Q: A histidine on a helical surface, with a nanobody's phenylalanine lying against it: what are these two proteins?

A: The histidine belongs to the target, a DUF1798 domain-containing protein from Staphylococcus auricularis. Every structure and every effect on binding here comes from computation, with no laboratory measurement behind it.

Q: Here is the target: MIETLDQLLALLTTMSQTYERAKKEGDFDFFEVVQPFAEKVDQTLDQFKTFNKEVVRLPYMNQTKFDLLIENMKALSVECHFQRTSRKLFTEKLKATHYDLNYIKRNEL

And the starting nanobody: QVQLQESGGGLVQAGGSLRLSCAASGSIIRLNVLGWYRQAPGKQREFVAISGVFQTIYAGSVKGRFTISRDNAKNTVYLQMNSLEPEDTAVYYCNVAKFIDQYWGQGTQVTVSA

The two are predicted to dock like this:
Amino acid sequence: MIETLDQLLALLTTMSQTYERAKKEGDFDFFEVVQPFAEKVDQTLDQFKTFNKEVVRLPYMNQTKFDLLIENMKALSVECHFQRTSRKLFTEKLKATHYDLNYIKRNEL
Amino acid sequence: QVQLQESGGGLVQAGGSLRLSCAASGSIIRLNVLGWYRQAPGKQREFVAISGVFQTIYAGSVKGRFTISRDNAKNTVYLQMNSLEPEDTAVYYCNVAKFIDQYWGQGTQVTVSA
């Protein structure tokens, strides 16, 4: 589980950097950039879903929060590629996802 | 926090090669986004190469000539620059991104003469 959490946290860093480039330089190409990246995130999230039982047993976690974490990570993986994505809303979702992944990591150690 | 120290810049003739190094403090290279940027006089800083955990991206002007790499054991980021052109003349900056935070080196001068 720790390796998968580290991969997800590293993907969030990539999303943050991708977003700053989108804001500065414009949207990324969907088929050459967005789709391959989103597919990589989905593969990593499929690995993370194998730990569903372990995660929902943690204090302050439940199935609804786990499902939302997955959904938010998927949304971020696409949203980070576009200039039109709101900086405020993107940053709030990014930080919330980062907090939740670190919470899970600290409590599974 | 993170401290970055660049080296390997200098003067080189067109067609030549240089390897830039960036030593990082702490164990921060493995899971972070690493990058090289450059700034020519009177121009904005521009991206050269970015290496994340899953993907490496190069600016079109350097693709095929420059290679970013990392050595986790040495906490060091490299930029191998081949087939250098006068247009590559700039101050080169190392960058490490950790989540939303960015850390920058002080820069190293690369000068490519005709």

How is it numbered, and how does it change?

A: Sequentially along the chain, rather than by an antibody scheme. Each round applies substitutions to the working design, the best so far, and is judged against it.

Q: What comes of phenylalanine 54 to methionine with glutamine 102 to tyrosine?

A: Phe54, in CDR2, rests on the target's Leu11 and Lys40, and Gln102, in CDR3, hydrogen-bonds to its Gln17. Predicted binding is sharply reduced. No reliable pose emerges, so neither substitution can be singled out.

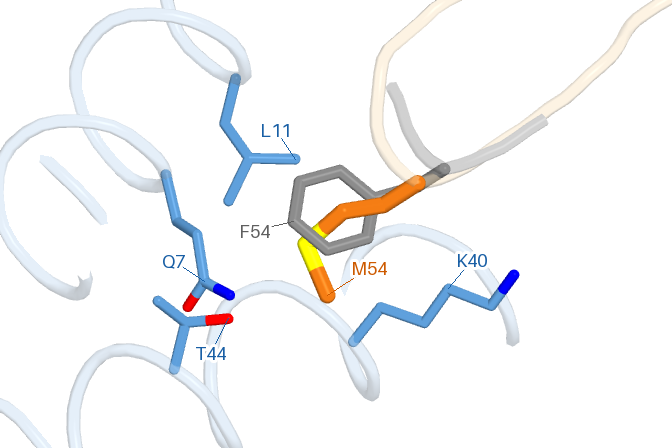
Phenylalanine 54 to methionine near Leu11 and Lys40, with the old side chain gray, the new one orange and target residues blue. These views use one predicted model apiece and draw its polar contacts as dashes; the description keeps to bonds found in a majority of the models.

Q: And leucine 31 to asparagine with phenylalanine 99 to arginine?

A: Leu31, in CDR1, touches the target's Asp6. Phe99, in CDR3, nestles among its Leu12, Leu94, Lys95 and His98, with a backbone hydrogen bond to Thr13. The predicted effect is strongly negative, and the placement becomes uncertain. A positive charge may suit that largely nonpolar, lysine-edged patch poorly.

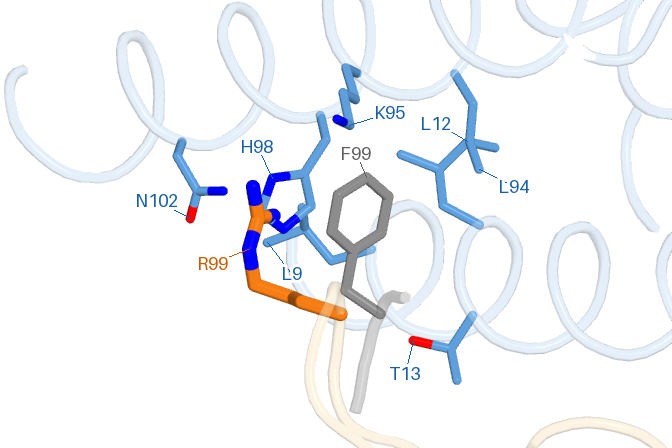
Phenylalanine 99 to arginine, overlaid on the earlier pose among target Leu12, Leu94, Lys95 and His98.

Q: Leucine 31 to arginine, with isoleucine 100 to alanine?

A: Leu31 lies against the target's Asp6, while Ile100 only grazes its Ser16, Leu94 and Lys95. The variant underperforms badly in silico. Arginine could in principle pair with the aspartate, but there is no dependable pose to show it.

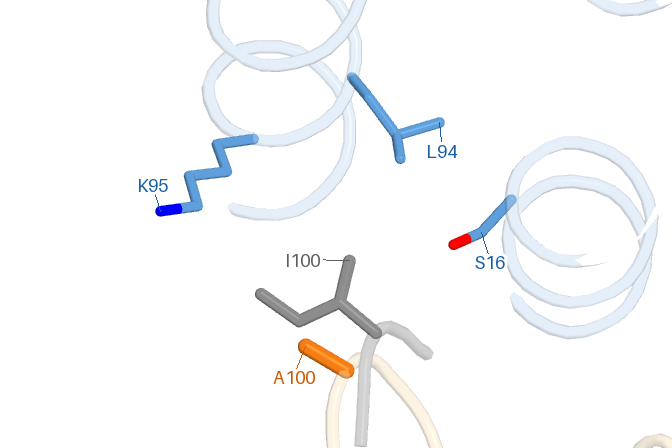
Isoleucine 100 to alanine, overlaid on the earlier pose near target Ser16, Leu94 and Lys95.

Q: What about isoleucine 50 to leucine and glycine 52 to lysine?

A: In CDR2, Ile50 brushes the target's Arg21 and Gly52 has no lasting contact. The pair is predicted to impair binding severely, leaving the docking unresolved. A long, charged lysine may be hard to fit there.

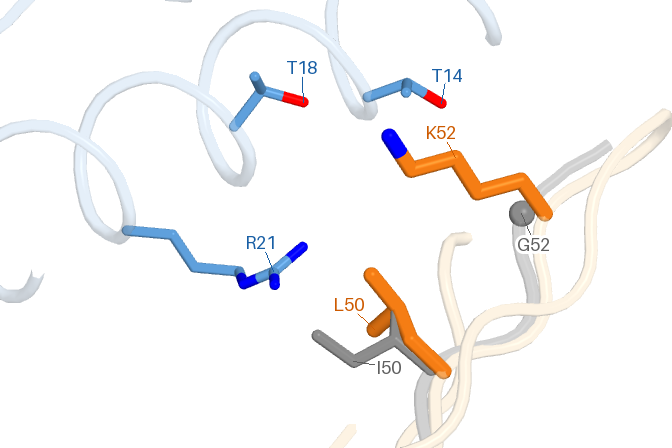
Glycine 52 to lysine and isoleucine 50 to leucine, overlaid on the earlier pose near target Thr14, Thr18 and Arg21.

Q: Leucine 34 to methionine with isoleucine 100 to leucine?

A: Leu34, in CDR1, has no regular contact with the target, and Ile100 sits at the interface's fringe. Predicted binding is greatly reduced, with no trustworthy pose. The contacts do not explain it.

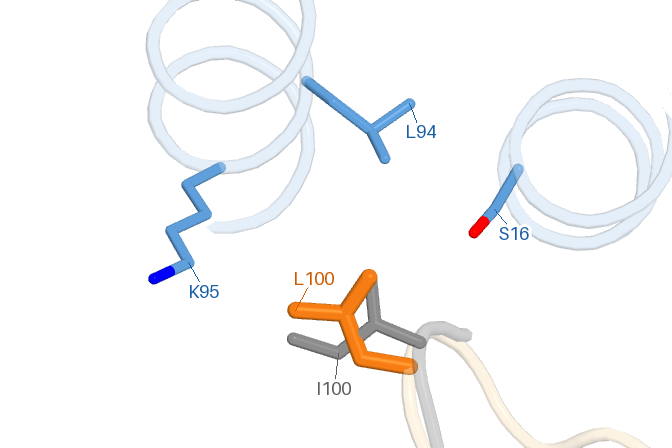
Isoleucine 100 to leucine near target Ser16, Leu94 and Lys95.

Q: And phenylalanine 99 to leucine with isoleucine 100 to leucine?

A: Phe99 fills the patch by the target's His98, with Ile100 at its edge. This too underperforms heavily in silico and finds no convincing position. Leucine is hydrophobic but may cover less of the patch than a flat ring, though its effect is not isolated.

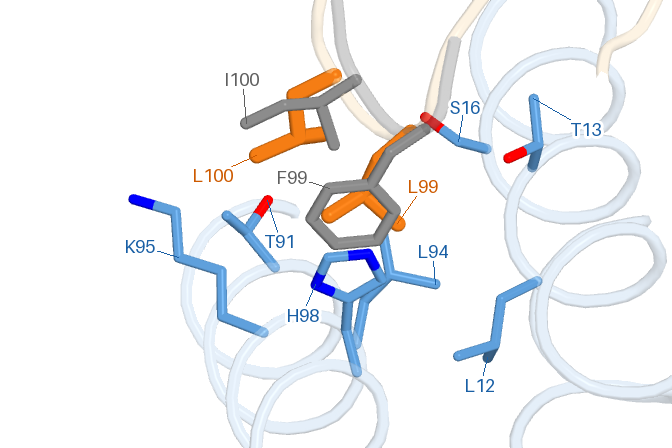
Phenylalanine 99 and isoleucine 100, each to leucine, near target Leu12, Leu94, Lys95 and His98.

Q: How about glycine 52 to serine and glutamine 55 to tyrosine?

A: Neither CDR2 residue has a steady hold on the target. Predicted binding is improved, and this becomes the working design. Ser52 meets the target's Thr14, while Tyr55 lies across its Thr14, Thr18, Val33 and Phe37 and hydrogen-bonds to His81. The binder's Phe99 adds a backbone hydrogen bond to Ser16. Covering unused surface probably helps, though the credit cannot be divided.

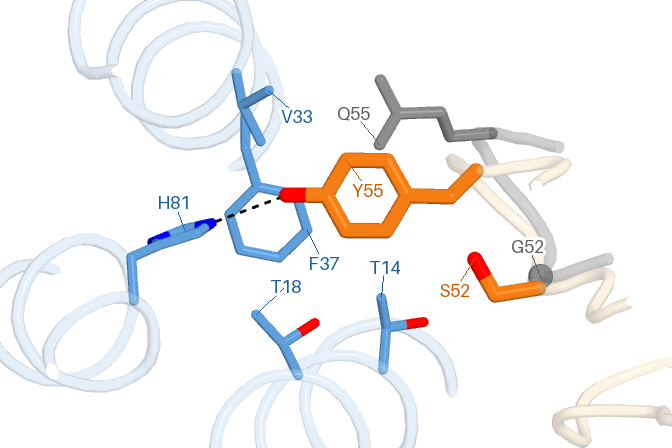
Glutamine 55 to tyrosine and glycine 52 to serine near target Thr14, Thr18, Val33, Phe37 and His81.

Q: Leucine 31 to serine with phenylalanine 54 to glycine?

A: Leu31 now touches the target's Asp6 and Ala10, and Phe54 its Pro36, Phe37 and Lys40. The pair outperforms the working design in silico and is kept. The pose shifts: Ser31 sits against Asp6 and Leu9, and Gly54's backbone hydrogen-bonds to Lys40. The binder's Arg30 gains a salt bridge to Glu3, while Ser52 and Tyr55 leave Thr14. Smaller side chains may let the loops settle differently.

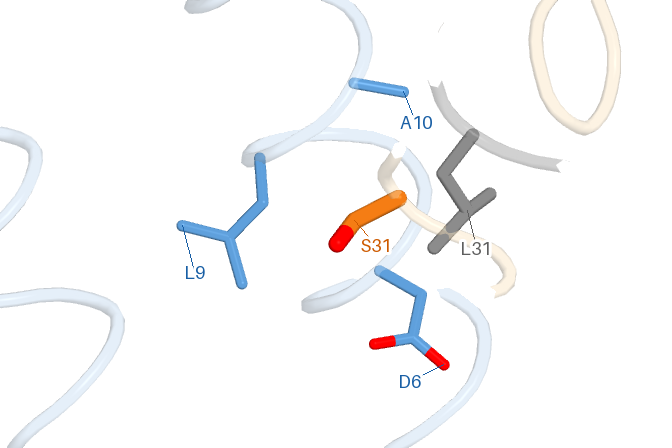
Leucine 31 to serine near target Asp6, Leu9 and Ala10.

Q: What does isoleucine 50 to asparagine do alone?

A: Ile50 at this point only skims the target's Thr14 and Gln17. The predicted effect is positive, and the substitution carries forward. Asn50 hydrogen-bonds to Gln17, so an amide probably suits this polar neighbor better than a loosely fitting hydrocarbon.

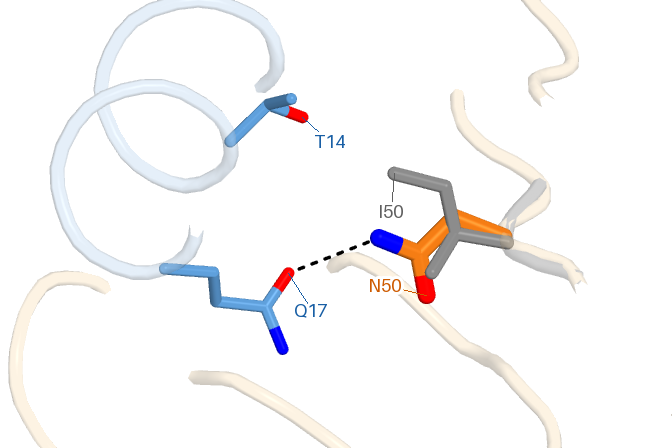
Isoleucine 50 to asparagine near target Thr14 and Gln17.

Q: Arginine 30 to histidine with alanine 97 to threonine?

A: Arg30, in CDR1, forms a salt bridge with the target's Asp6, and Ala97, in CDR3, touches its Gln17. Predicted binding is reduced. Thr97 reaches Thr13 and hydrogen-bonds to Gln17, but His30 touches Asp6 without the salt bridge. The lost charge pair may outweigh the gains.

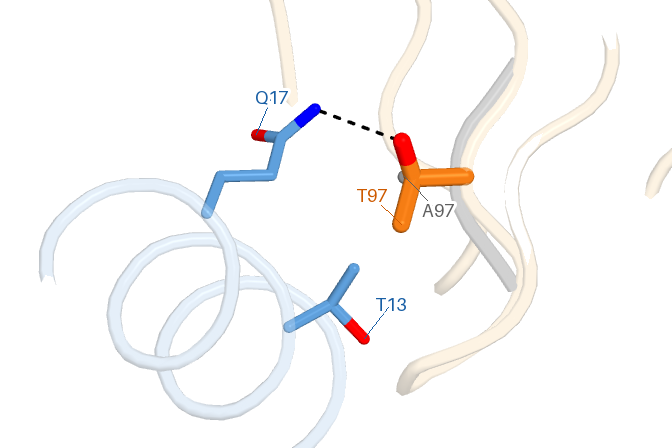
Alanine 97 to threonine near target Thr13 and Gln17.

Q: And asparagine 50 to tyrosine with tyrosine 55 to histidine?

A: Asn50 bonds to the target's Gln17, and Tyr55 now leans on its Leu11, Phe37 and Lys40. Together they are predicted to impair binding greatly. Tyr50 hydrogen-bonds to Thr18 instead, and His55 meets Thr14 and Phe37. Despite new contacts elsewhere, the binder's Arg30 and Ser31 lose their packing around Asp6, suggesting that the altered CDR2 unseats CDR1.

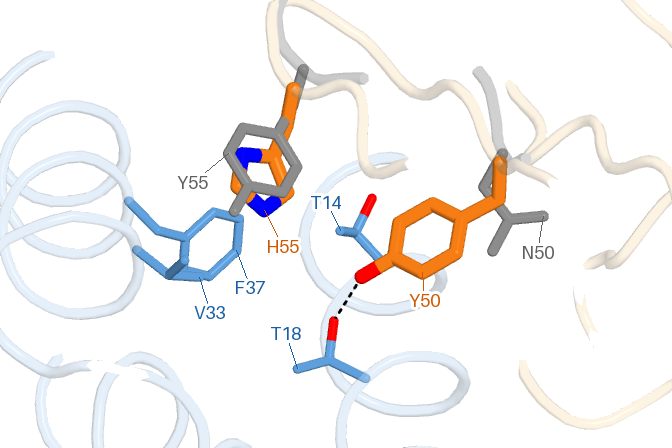
Tyrosine 55 to histidine and asparagine 50 to tyrosine, with the old binder overlaid on the new pose near target Thr14, Thr18 and Phe37.

Q: Tyrosine 55 to arginine with alanine 97 to proline?

A: Tyr55 covers the target's Leu11, Phe37 and Lys40, and Ala97 adjoins its Gln17. The predicted effect is heavily negative, with no settled arrangement. Arginine might be repelled by Lys40, or proline might distort CDR3.

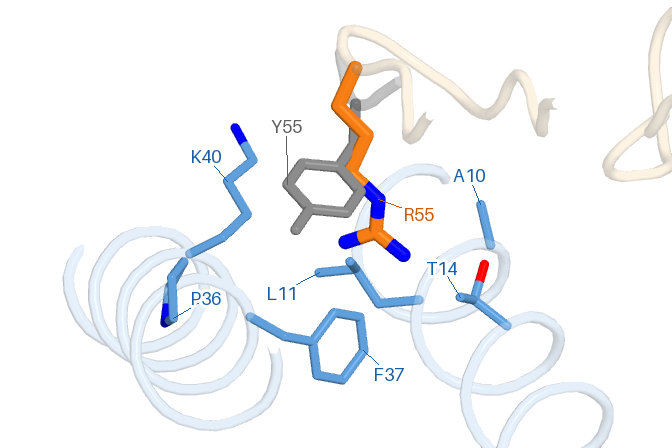
Tyrosine 55 to arginine, overlaid on the earlier pose near target Leu11, Phe37 and Lys40.

Q: Phenylalanine 99 to histidine with isoleucine 100 to tryptophan?

A: Phe99 presses on the target's Leu94, Lys95 and His98, which Ile100 flanks loosely. Predicted binding is steeply reduced, and the pose is in doubt. Histidine may be too polar for the patch, or tryptophan too bulky beside it.

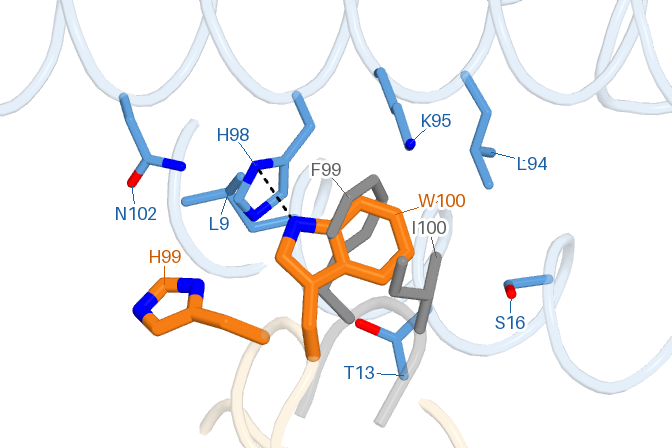
Phenylalanine 99 to histidine and isoleucine 100 to tryptophan near target Leu94, Lys95 and His98.

Q: What of arginine 30 to lysine with isoleucine 100 to histidine?

A: Arg30 pairs with the target's Asp6, and Ile100 remains peripheral. In silico the variant underperforms by a wide margin, without a credible pose. Lysine keeps the charge, so either arginine's shape matters or His100 is poorly tolerated, perhaps both.

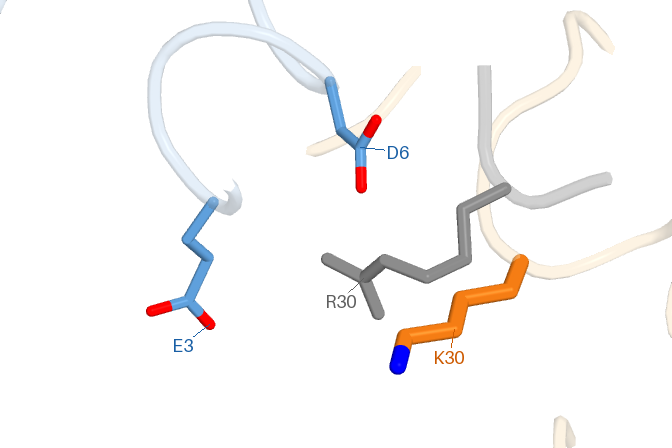
Arginine 30 to lysine near target Glu3 and Asp6.

Q: Serine 31 to isoleucine with phenylalanine 99 to serine?

A: Ser31 fits against the target's Asp6 and Leu9, and Phe99 against its Leu94, Lys95 and His98. The predicted effect is very negative, and no firm placement results. Serine would leave the ring's patch bare, and isoleucine may crowd CDR1.

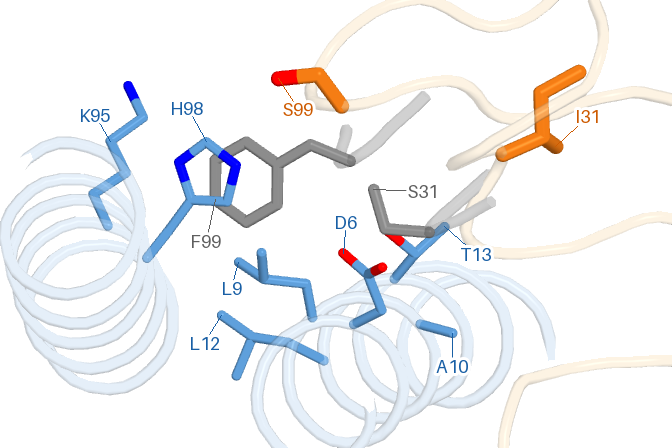
Phenylalanine 99 to serine and serine 31 to isoleucine, overlaid on the earlier pose near target Asp6, Leu9, Lys95 and His98.

Q: And serine 52 to aspartate alone?

A: Ser52 makes only glancing contact with the target's Ala10. The substitution is predicted to impair binding substantially. Yet Asp52 touches Ala10 and Leu11, and hydrogen-bonds to Thr14 and the Leu11 backbone. Burying a charge without a countercharge probably costs more than those bonds repay.

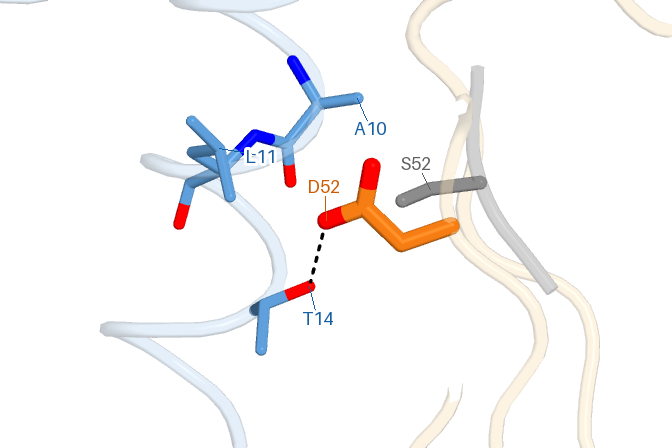
Serine 52 to aspartate near target Ala10, Leu11 and Thr14.

Q: Valine 53 to glycine with isoleucine 100 to leucine?

A: Val53, in CDR2, rests on the target's Gln7, and Ile100 grazes its Ser16, Leu94 and Lys95. Predicted binding is improved, and both are retained. Gly53 nearly lets go of Gln7, while Leu100 stays peripheral. Ser52 settles onto Ala10 and Tyr55 hydrogen-bonds to the Phe37 backbone, though Gly54 loses its bond to Lys40 and Ala97 leaves Gln17. A more flexible CDR2 may explain the gain, but neither substitution is isolated. Leu100 also appears in two variants that fare badly, so its effect seems to depend on context.

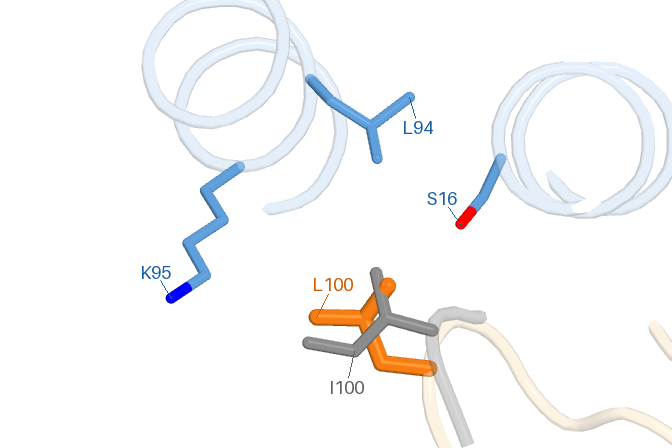
Isoleucine 100 to leucine near target Ser16, Leu94 and Lys95.

Q: Which design is best overall?

A: That last one, with a confidently modelled interface and far better predicted binding than the start. It carries Ser31, Asn50, Ser52, Gly53, Gly54, Tyr55 and Leu100.

Its sequence is: QVQLQESGGGLVQAGGSLRLSCAASGSIIRSNVLGWYRQAPGKQREFVANSSGGYTIYAGSVKGRFTISRDNAKNTVYLQMNSLEPEDTAVYYCNVAKFLDQYWGQGTQVTVSA

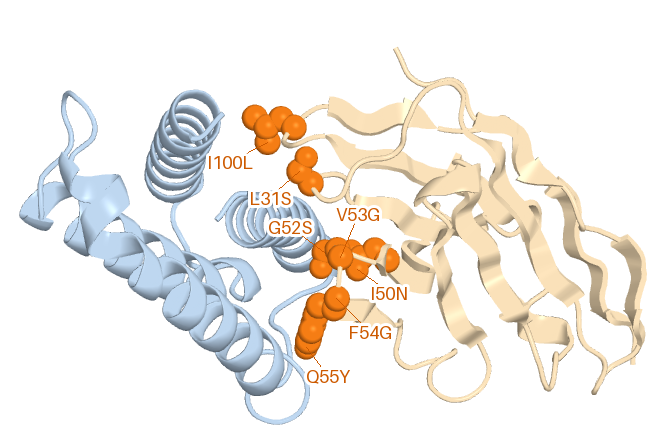
The final complex, with the target pale blue, the binder pale orange and side chains that differ from the start as orange spheres.

Q: So what does this target want from a binder?

A: The predictions favor Phe99 against the target's Leu12, Leu94, Lys95 and His98, and Tyr55 against its Pro36, Phe37 and Lys40. They favor Arg30 opposite the target's Asp6, and amides, Asn50 and Asn95, hydrogen-bonding to its Gln17. The binder's Val33 covers Ala10 and Thr13, while framework Gln44 and Arg45 hold the target's Lys24 and Phe47 meets its Arg21. Small residues are preferred at binder positions 31 and 52 to 54.

They disfavor charge at binder position 52, even when it adds hydrogen bonds. Every variant replacing Arg30, Tyr55 or Phe99 also fares worse, although each carries a second substitution, so those preferences remain inferences.